The target is clathrin coat assembly protein ap19 from Vairimorpha, and the binder is a nanobody. Residues in both are numbered straight along the chain.

Target: MINKLLVFTENKETRIVRTYADTYTDDEIKEIILLEKDSNIIGDIIFKKFDDIYFCLVVKNENELYALGLINTLVETLNYKFPNLTDINFVYQFKEIYDIIDSMFVGGYVIQ
Starting nanobody, our first template: EVQLQESGGGLVQAGGSLRLSCAASGRTSSIRSMGWFRQAPGKEREFVAEINWRDGSTYYADSVKGRFTISRDNAKNTVYLQMNSLKPEDTAVYYCAALAESKGRTLYWGQGTQVTVSS

Folding the sequences together gives this model.
């Protein structure tokens, strides 16, 4: 189960947030990730960096490699919609990005 | 560090079978889980299967469930992917992946092995 999805920039600007269950705050997640950015998992926080953007899932009782794969699927879906995906898409087209995210996750459950 | 070496890829007809192997070396005592991803051209790496290193429990992507089996050989630090009833859409570069314990958990990749399923 997914408790939270967070997308943020290397300079700590939040771009996308969905909280499905009570968990870490945005700032707590950013601090944890940026201290250990060469990792992919710290506790329940699963993350990957694509260019200067971090994609993060906070999970509960989830298979870790599978959860990393969900991040890859999200990035692929966004790249299909927005070729050459950059931070500009998150700033100006966030509504469409939230629609994509909401098609993948409902109440913290992955839609197959 | 953990180093991963895949083998067993190749060309096979639809309905056929292949068995992939991935040997781990280096700091293998730190391995928490291993698995397989696959990547078709122009796509990101898609999760295929995962095996927990401690208890041997397995997890599969829905697209391969019932056709693929992940297993391990503890003595050889090797994970296997038995791929049965292969379909053209299974064509991809298959990457071995390992999660290894360090300060957090770090994902390591092999170099990949090509699997091509002809119709």
């Amino acid at each position: 189960m997914i408790n939270k999805l967070l997308v943020f920039t290397e300079n700590k600007e939040t771009r996308i947030v969905r909280t499905y269950a009570d968990t870490y705050t945005d700032d707590e997640i950013k601090e944890i990730i940026l201290l250990e950015k060469d990792s992919n998992i710290i506790g329940d926080i699963i993350f990957k960096k694509f260019d200067d953007i971090y994609f993060c899932l906070v999970v509960k009782n989830e298979n870790e490699l599978y959860a990393l794969g969900l991040i890859n699927t999200l990035v692929e879906t966004l790249n299909y919609k927005f070729p050459n995906l950059t931070d500009i898409n998150f700033v100006y087209q966030f509504k469409e990005i939230y629609d994509i995210i909401d098609s993948m996750f409902v109440g913290g459950y992955v839609i197959q | 560090e953990v180093q991963l070496q895949e083998s067993g890829g190749g060309l096979v007809q639809a309905g056929g079978s292949l068995r992939l192997s991935c040997a781990a070396s280096g700091r293998t005592s730190s391995i928490r889980s291993m698995g397989w991803f696959r990547q078709a051209p122009g796509k990101e790496r898609e999760f295929v299967a995962e095996i927990n290193w401690r208890d041997g429990s397995t997890y599969y992507a829905d697209s391969v469930k019932g056709r693929f089996t992940i297993s391990r050989d503890n003595a050889k630090n090797t994970v296997y992917l038995q791929m049965n009833s292969l379909k053209p859409e299974d064509t991809a570069v298959y990457y071995c992946a390992a999660l290894a314990e360090s300060k957090g958990r770090t994902l390591y990749w092999g170099q990949g092995t090509q699997v091509t399923v002809s119709s």

Everything I'll describe, structures and outcomes alike, was computed from predicted complexes and judged at the interface; nothing was measured.

The first mutant carried one edit, Y59I, in CDR2. It was predicted to bind the target more tightly than the template, so it became the new template. Y59 had packed against the target's N63 and Y66, and I59 packed against the same pair. The contact list therefore doesn't explain the gain. One inference is that a purely greasy side chain suits this spot better than one carrying a hydroxyl.

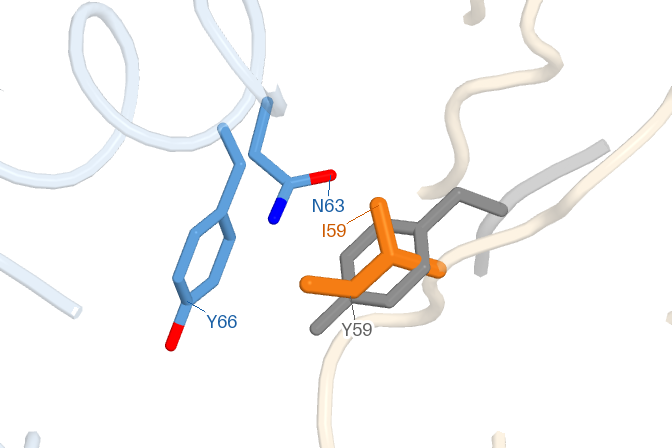
Close-up of Y59I, with the old side chain in gray, the new one in orange, and target residues N63 and Y66 in blue. The close-ups each come from a single predicted structure, whose polar contacts are dashed; some don't hold up in repeat predictions, and the text doesn't count them.

The next mutant combined R32I in CDR1, I59M in CDR2 and G104D in CDR3. Relative to the template, the three together made a far poorer binder, by prediction, and the template stayed. R32 had held a salt bridge with the target's E64 and hydrogen bonds to N61, while G104 had shared a backbone hydrogen bond with I42. The mutant gave no trustworthy placement, so its new contacts can't be read. Isoleucine has no charge to offer E64, which probably hurt, but the edits weren't separated.

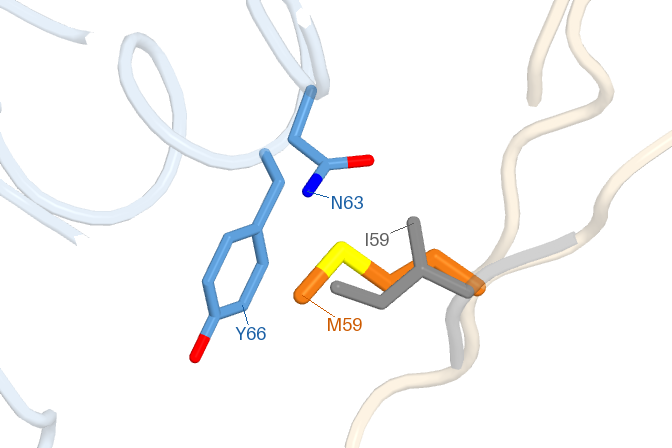
Close-up of I59M laid onto the earlier design's pose, with target residues N63 and Y66.

Then came E50Y alone, in CDR2. Swapped into the template, it was predicted to impair binding severely, and it was dropped. E50 had packed on the target's N63 and L65, and its side chain had hydrogen-bonded to the backbone of L65 and Y66, despite sitting near the like-charged E64. With tyrosine, the model lost confidence in the whole arrangement. Tyrosine is bulkier and has no acid group, and either difference could be to blame.

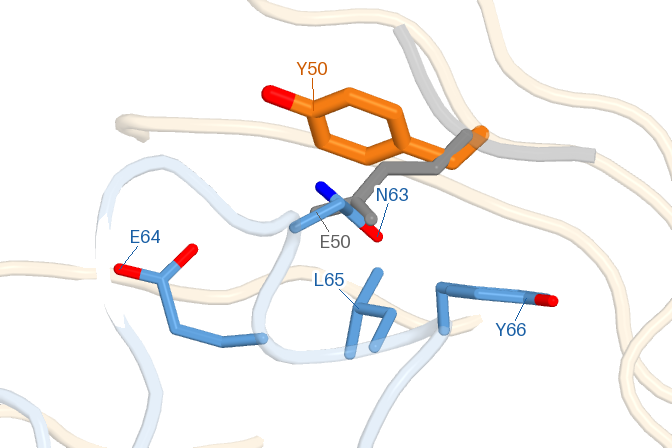
Close-up of E50Y, with target residues N63, E64, L65 and Y66.

The following mutant had R32S and S33R in CDR1 plus L99F in CDR3. It was predicted to bind the target much less tightly than the template, which we kept. R32 was the partner of E64, S33 only grazed L65, and L99 packed on I41 and E64. No reliable pose came back. The set moved a positive charge from position 32 to its neighbor, and my inference is that the neighbor couldn't take over the job. L99F may have contributed too.

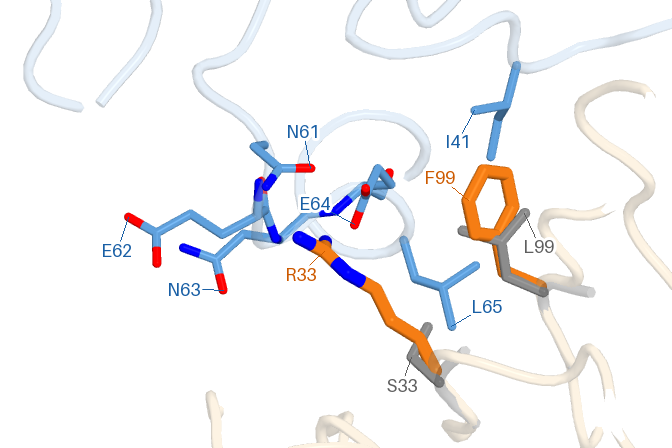
Close-up of L99F and S33R laid onto the earlier design's pose, with target residues I41, N61, E62, N63, E64 and L65.

Next were G35M in CDR1, with L99D and G104R in CDR3. Relative to the template, this mutant was a far poorer binder in the predictions, and the template stood. G35 had only brushed L65, L99 had packed on I41 and E64, and G104 had kept its backbone hydrogen bond with I42. None of this could be traced afterward, for want of a dependable pose. L99D would put a negative charge near the target's own E64, a likely source of repulsion, though two glycines changed as well.

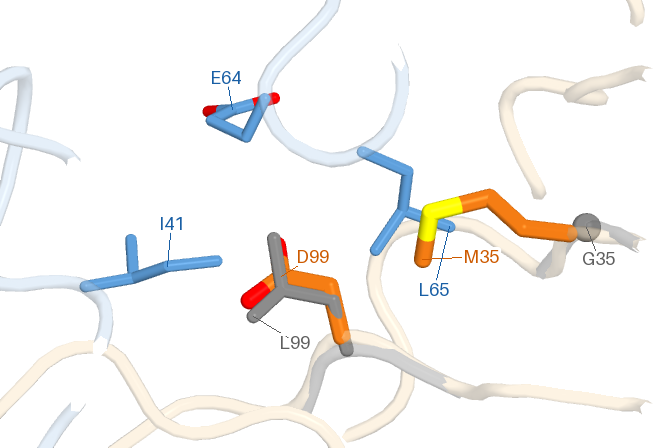
Close-up of L99D and G35M laid onto the earlier design's pose, with target residues I41, E64 and L65.

Now a pair: R32K in CDR1 and A97V in CDR3. Swapped into the template, they were predicted to boost binding, and both were carried forward. K32 kept the salt bridge with E64 but gave up the hydrogen bonds to N61. V97 still packed on L65, as A97 had. Elsewhere, the binder's F37 gained L68 and its L107 gained I41. Valine offers more greasy surface than alanine, which may have helped, but the pair was never split.

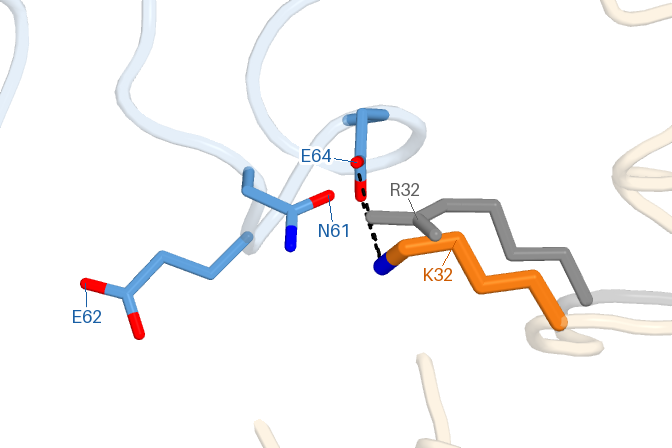
Close-up of R32K, with target residues N61, E62 and E64.

E101S, in CDR3, was tested by itself. This mutant was predicted to bind the target less tightly than the template, so the edit was not kept. Neither E101 nor S101 made a steady contact with the target. The one recorded loss was elsewhere, a hydrogen bond from the binder's R105 to N61. Whether that accounts for the drop, the contacts don't say.

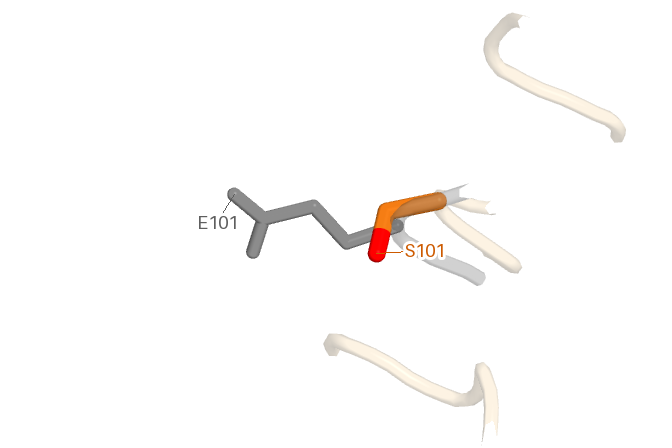
Close-up of E101S, where no target residue is close enough to be drawn.

The next mutant joined M34H in CDR1, I59D in CDR2 and L107D in CDR3. Relative to the template, it was predicted to be a much poorer binder, and we left the template alone. M34 had made only a marginal contact with L65, I59 had packed on Y66, and L107 on I41. No pose could be trusted afterward. Two of the edits put acids where greasy side chains had been packing, and that loss of hydrophobic contact is a reasonable suspect.

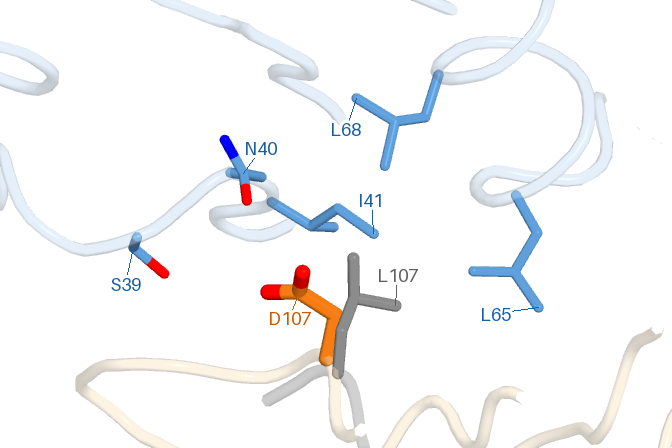
Close-up of L107D, with target residues S39, N40, I41, L65 and L68.

S33F was another single edit, in CDR1. Swapped into the template, it was predicted to impair binding by a wide margin, and it went no further. S33 had done little more than touch L65. Phenylalanine is greasy, as L65 is, yet the interface could no longer be modelled with confidence. I'd infer that size is the trouble, with little room for a large side chain here.

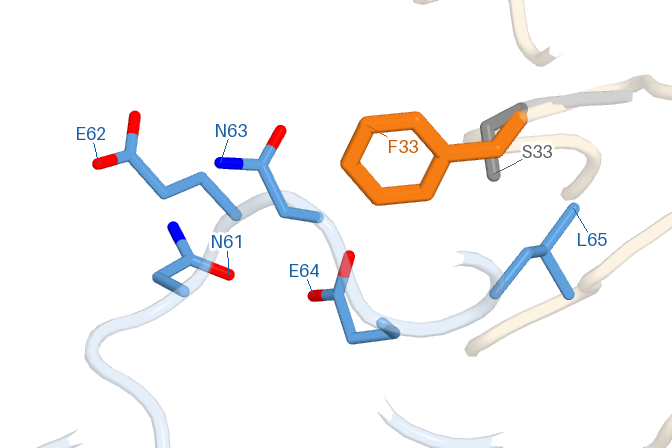
Close-up of S33F laid onto the earlier design's pose, with target residues N61, E62, N63, E64 and L65.

Position 33 came back as S33K, paired with I59V in CDR2. This mutant was predicted to bind the target far less tightly than the template, which remained in place. S33 had its slight contact with L65, and I59 packed on Y66. The new pose was too uncertain to read. Lysine is long, so crowding at 33 is again plausible. Valine is only a little smaller than isoleucine, but its share can't be ruled out.

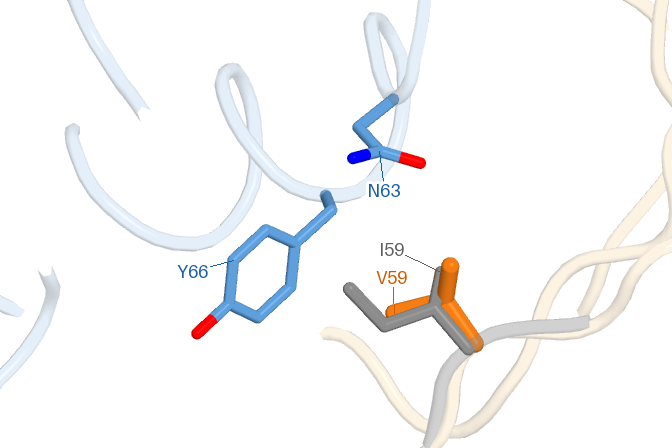
Close-up of I59V laid onto the earlier design's pose, with target residues N63 and Y66.

S33R then returned, this time with L99K in CDR3. Relative to the template, the double mutant made a far poorer binder, as computed, and neither edit was kept. L99 had been packing on E64, and S33 was still just grazing L65. On charge alone, two new positive residues near E64 might look attractive. Yet the model found no placement it could stand behind. Bulk at 33 and a lost greasy side chain at 99 are both possible reasons.

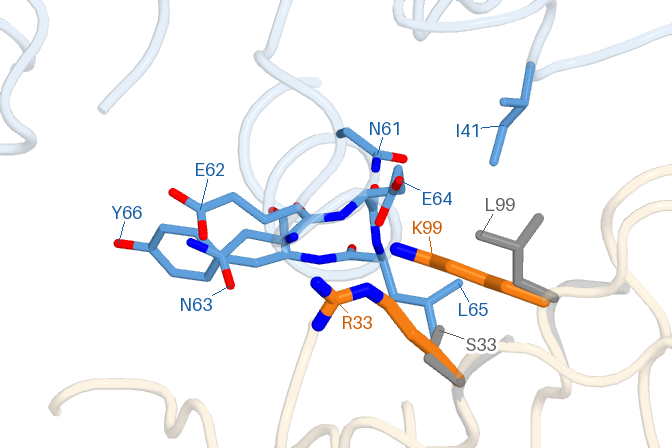
Close-up of L99K and S33R laid onto the earlier design's pose, with target residues I41, N61, E62, N63, E64, L65 and Y66.

The next two edits were K32N in CDR1 and E50K in CDR2. Swapped into the template, they were predicted to impair binding strongly, and the template held. K32 had supplied the salt bridge with E64, while E50 had packed on N63 and L65 and hydrogen-bonded to the backbone of L65 and Y66. The fate of those contacts is unknown, since the pose was unreliable. Asparagine is neutral and can't replace the salt bridge, which likely cost something; E50K may have cost more.

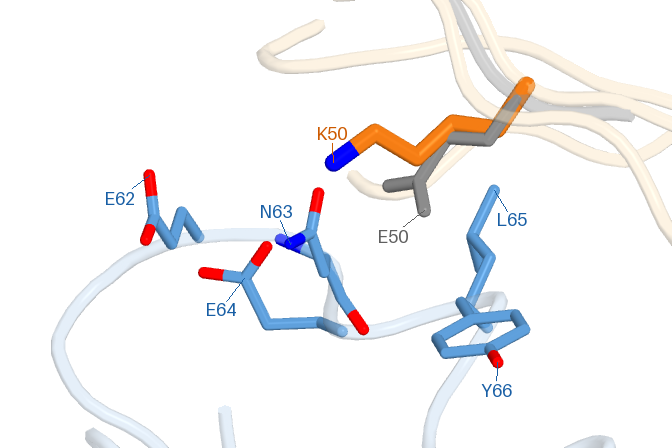
Close-up of E50K laid onto the earlier design's pose, with target residues E62, N63, E64, L65 and Y66.

Two glycines changed next: G35S in CDR1 and G104T in CDR3. The mutant was predicted to bind the target much less tightly than the template, and both glycines were retained. G35 had barely met L65, and G104 had no lasting contact with the target in this template. The contacts don't explain so large a drop. Both edits add a side chain where there was none, so lost space or backbone freedom is a fair guess.

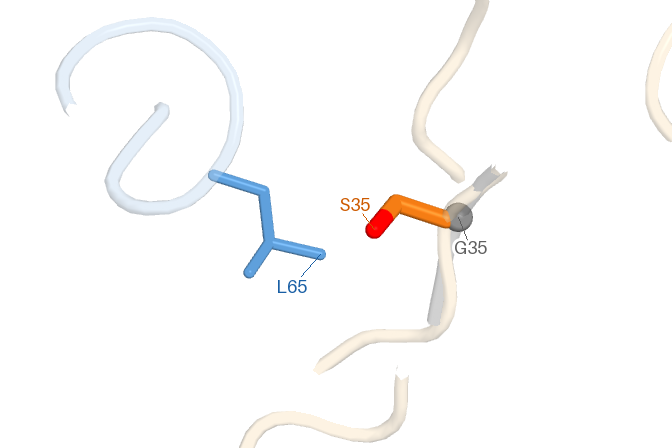
Close-up of G35S laid onto the earlier design's pose, with target residue L65.

Then came E50D in CDR2, with R105K and L107I in CDR3. Relative to the template, this mutant was predicted to be a better binder, and all three edits were carried forward. D50 swapped the old contacts for packing and a hydrogen bond with N63, and no longer sat close to E64, which may have eased a clash of like charges. K105 kept the salt bridge with E64 and the hydrogen bond to G43's backbone. I107 packed on L65 as well as I41, and the binder's K43 gained a salt bridge with E76. The edits' shares can't be separated.

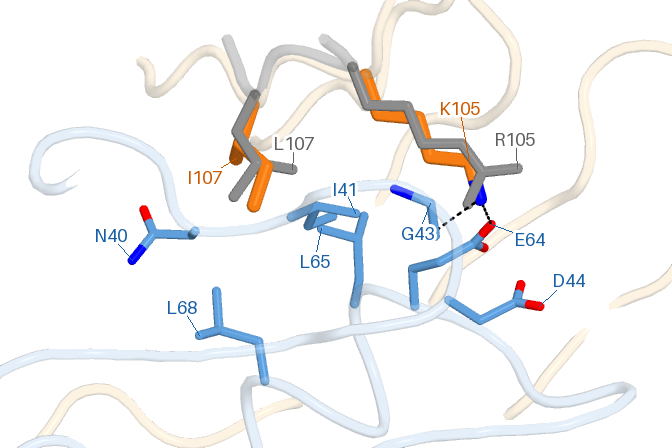
Close-up of R105K and L107I, with target residues N40, I41, G43, D44, E64, L65 and L68.

The same three positions changed again: D50E, K105Q and I107V. Swapped into the template, they were predicted to impair binding greatly, and they were set aside. The binder shifted on the target. E50 and V107 now met Y92, Q105 held nothing steady, and K43 lost its salt bridge with E76. Glutamine is neutral and can't pair with E64 as lysine did, a probable factor. Glutamate at 50 had served in earlier templates, so it isn't an obvious culprit alone.

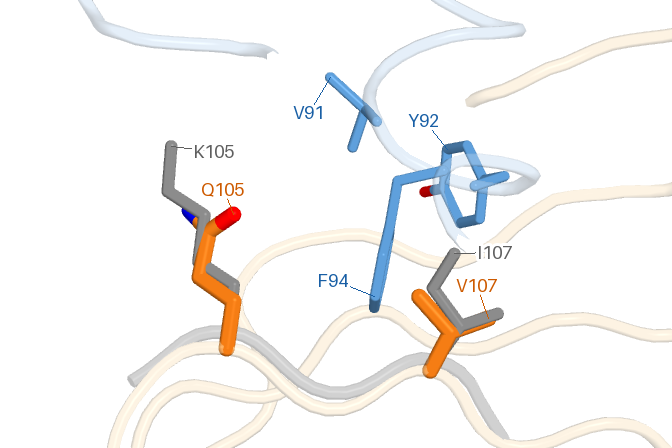
Close-up of I107V and K105Q, with the old binder laid onto the new pose and target residues V91, Y92 and F94.

K105I tested that CDR3 position by itself. The mutant was predicted to bind the target less tightly than the template, so lysine stayed. I105 still packed on I41, but the salt bridge with E64 and the hydrogen bond to G43's backbone were gone. With a single edit the inference is cleaner: the charged, polar end of lysine seems to matter here, beyond its greasy stem.

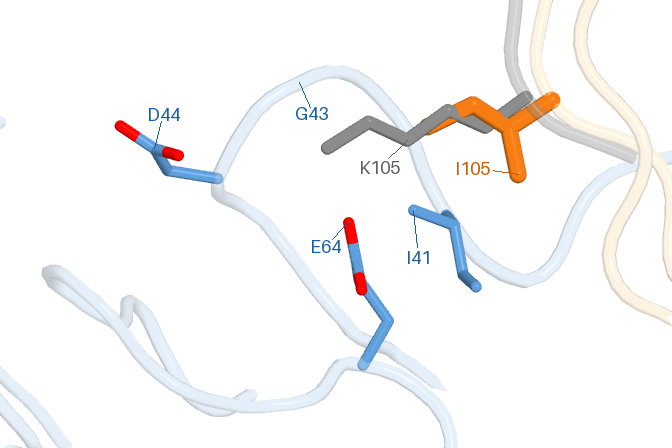
Close-up of K105I, with target residues I41, G43, D44 and E64.

I59L, in CDR2, was also made alone. Relative to the template, it was predicted to be an equivalent binder, and the template was left unchanged. L59 packed on N63 and Y66, just as I59 had. Around it, the binder's W109 gained L68 while D50 lost its packing on N63. Leucine and isoleucine are equal in size and equally greasy, which fits the lack of change.

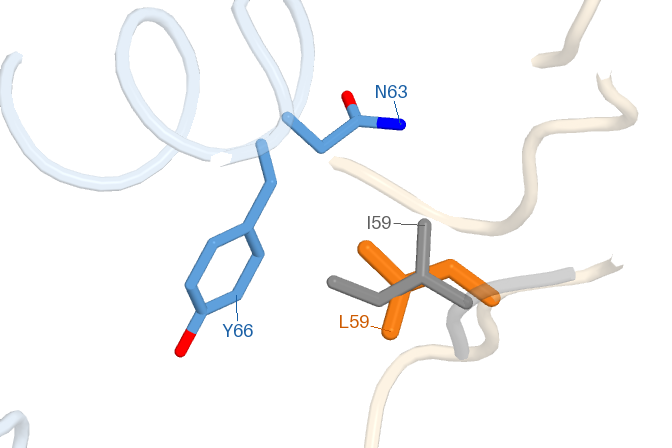
Close-up of I59L, with target residues N63 and Y66.

That leaves the mutant with E50D, R105K and L107I as the overall best. It also carries Y59I, R32K and A97V, and it is predicted to bind far better than the starting nanobody.

Final design: EVQLQESGGGLVQAGGSLRLSCAASGRTSSIKSMGWFRQAPGKEREFVADINWRDGSTIYADSVKGRFTISRDNAKNTVYLQMNSLKPEDTAVYYCVALAESKGKTIYWGQGTQVTVSS

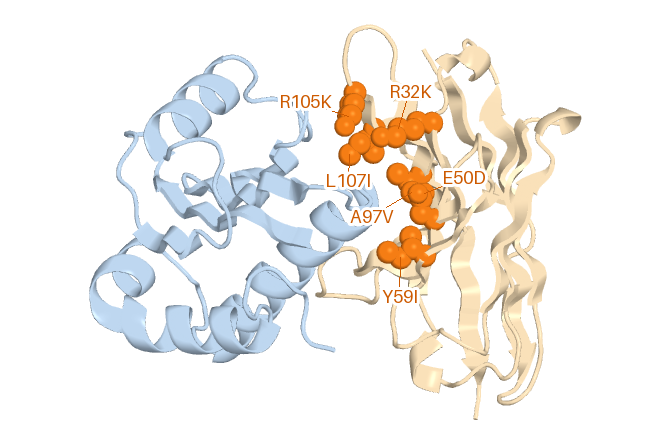
The whole final complex, with the target in pale blue, the binder in pale orange, and the side chains that differ from the start as orange spheres.

So, what does this target want from a binder? The predictions favor positive charge facing E64, from positions 32 and 105. Lysine and arginine both served at each. Losing the charge at 105 weakened predicted binding on its own; at 32, neutral residues failed only alongside other edits.

Around L65, Y66 and I41, they favor greasy side chains of moderate size: isoleucine or leucine at 59, valine at 97, leucine at 99, and isoleucine or leucine at 107. The support is uneven. Only 59 had single-edit tests, and the replacements at 99 all failed in company. The framework's F37 and F47 also cover L65, while K43 pairs with E76 and R45 bonds to N72 through its backbone. None of those four was varied.

Position 50 favors a short acid that can reach N63. Glutamate also worked there in earlier templates, but tyrosine alone did badly.

As for what to avoid, keep position 33 small, since phenylalanine alone was very costly there and lysine and arginine failed in combinations. Leave the glycines at 35 and 104, though that advice rests only on grouped edits. And treat E101 with care: it touches nothing steadily, yet replacing it with serine lowered predicted binding.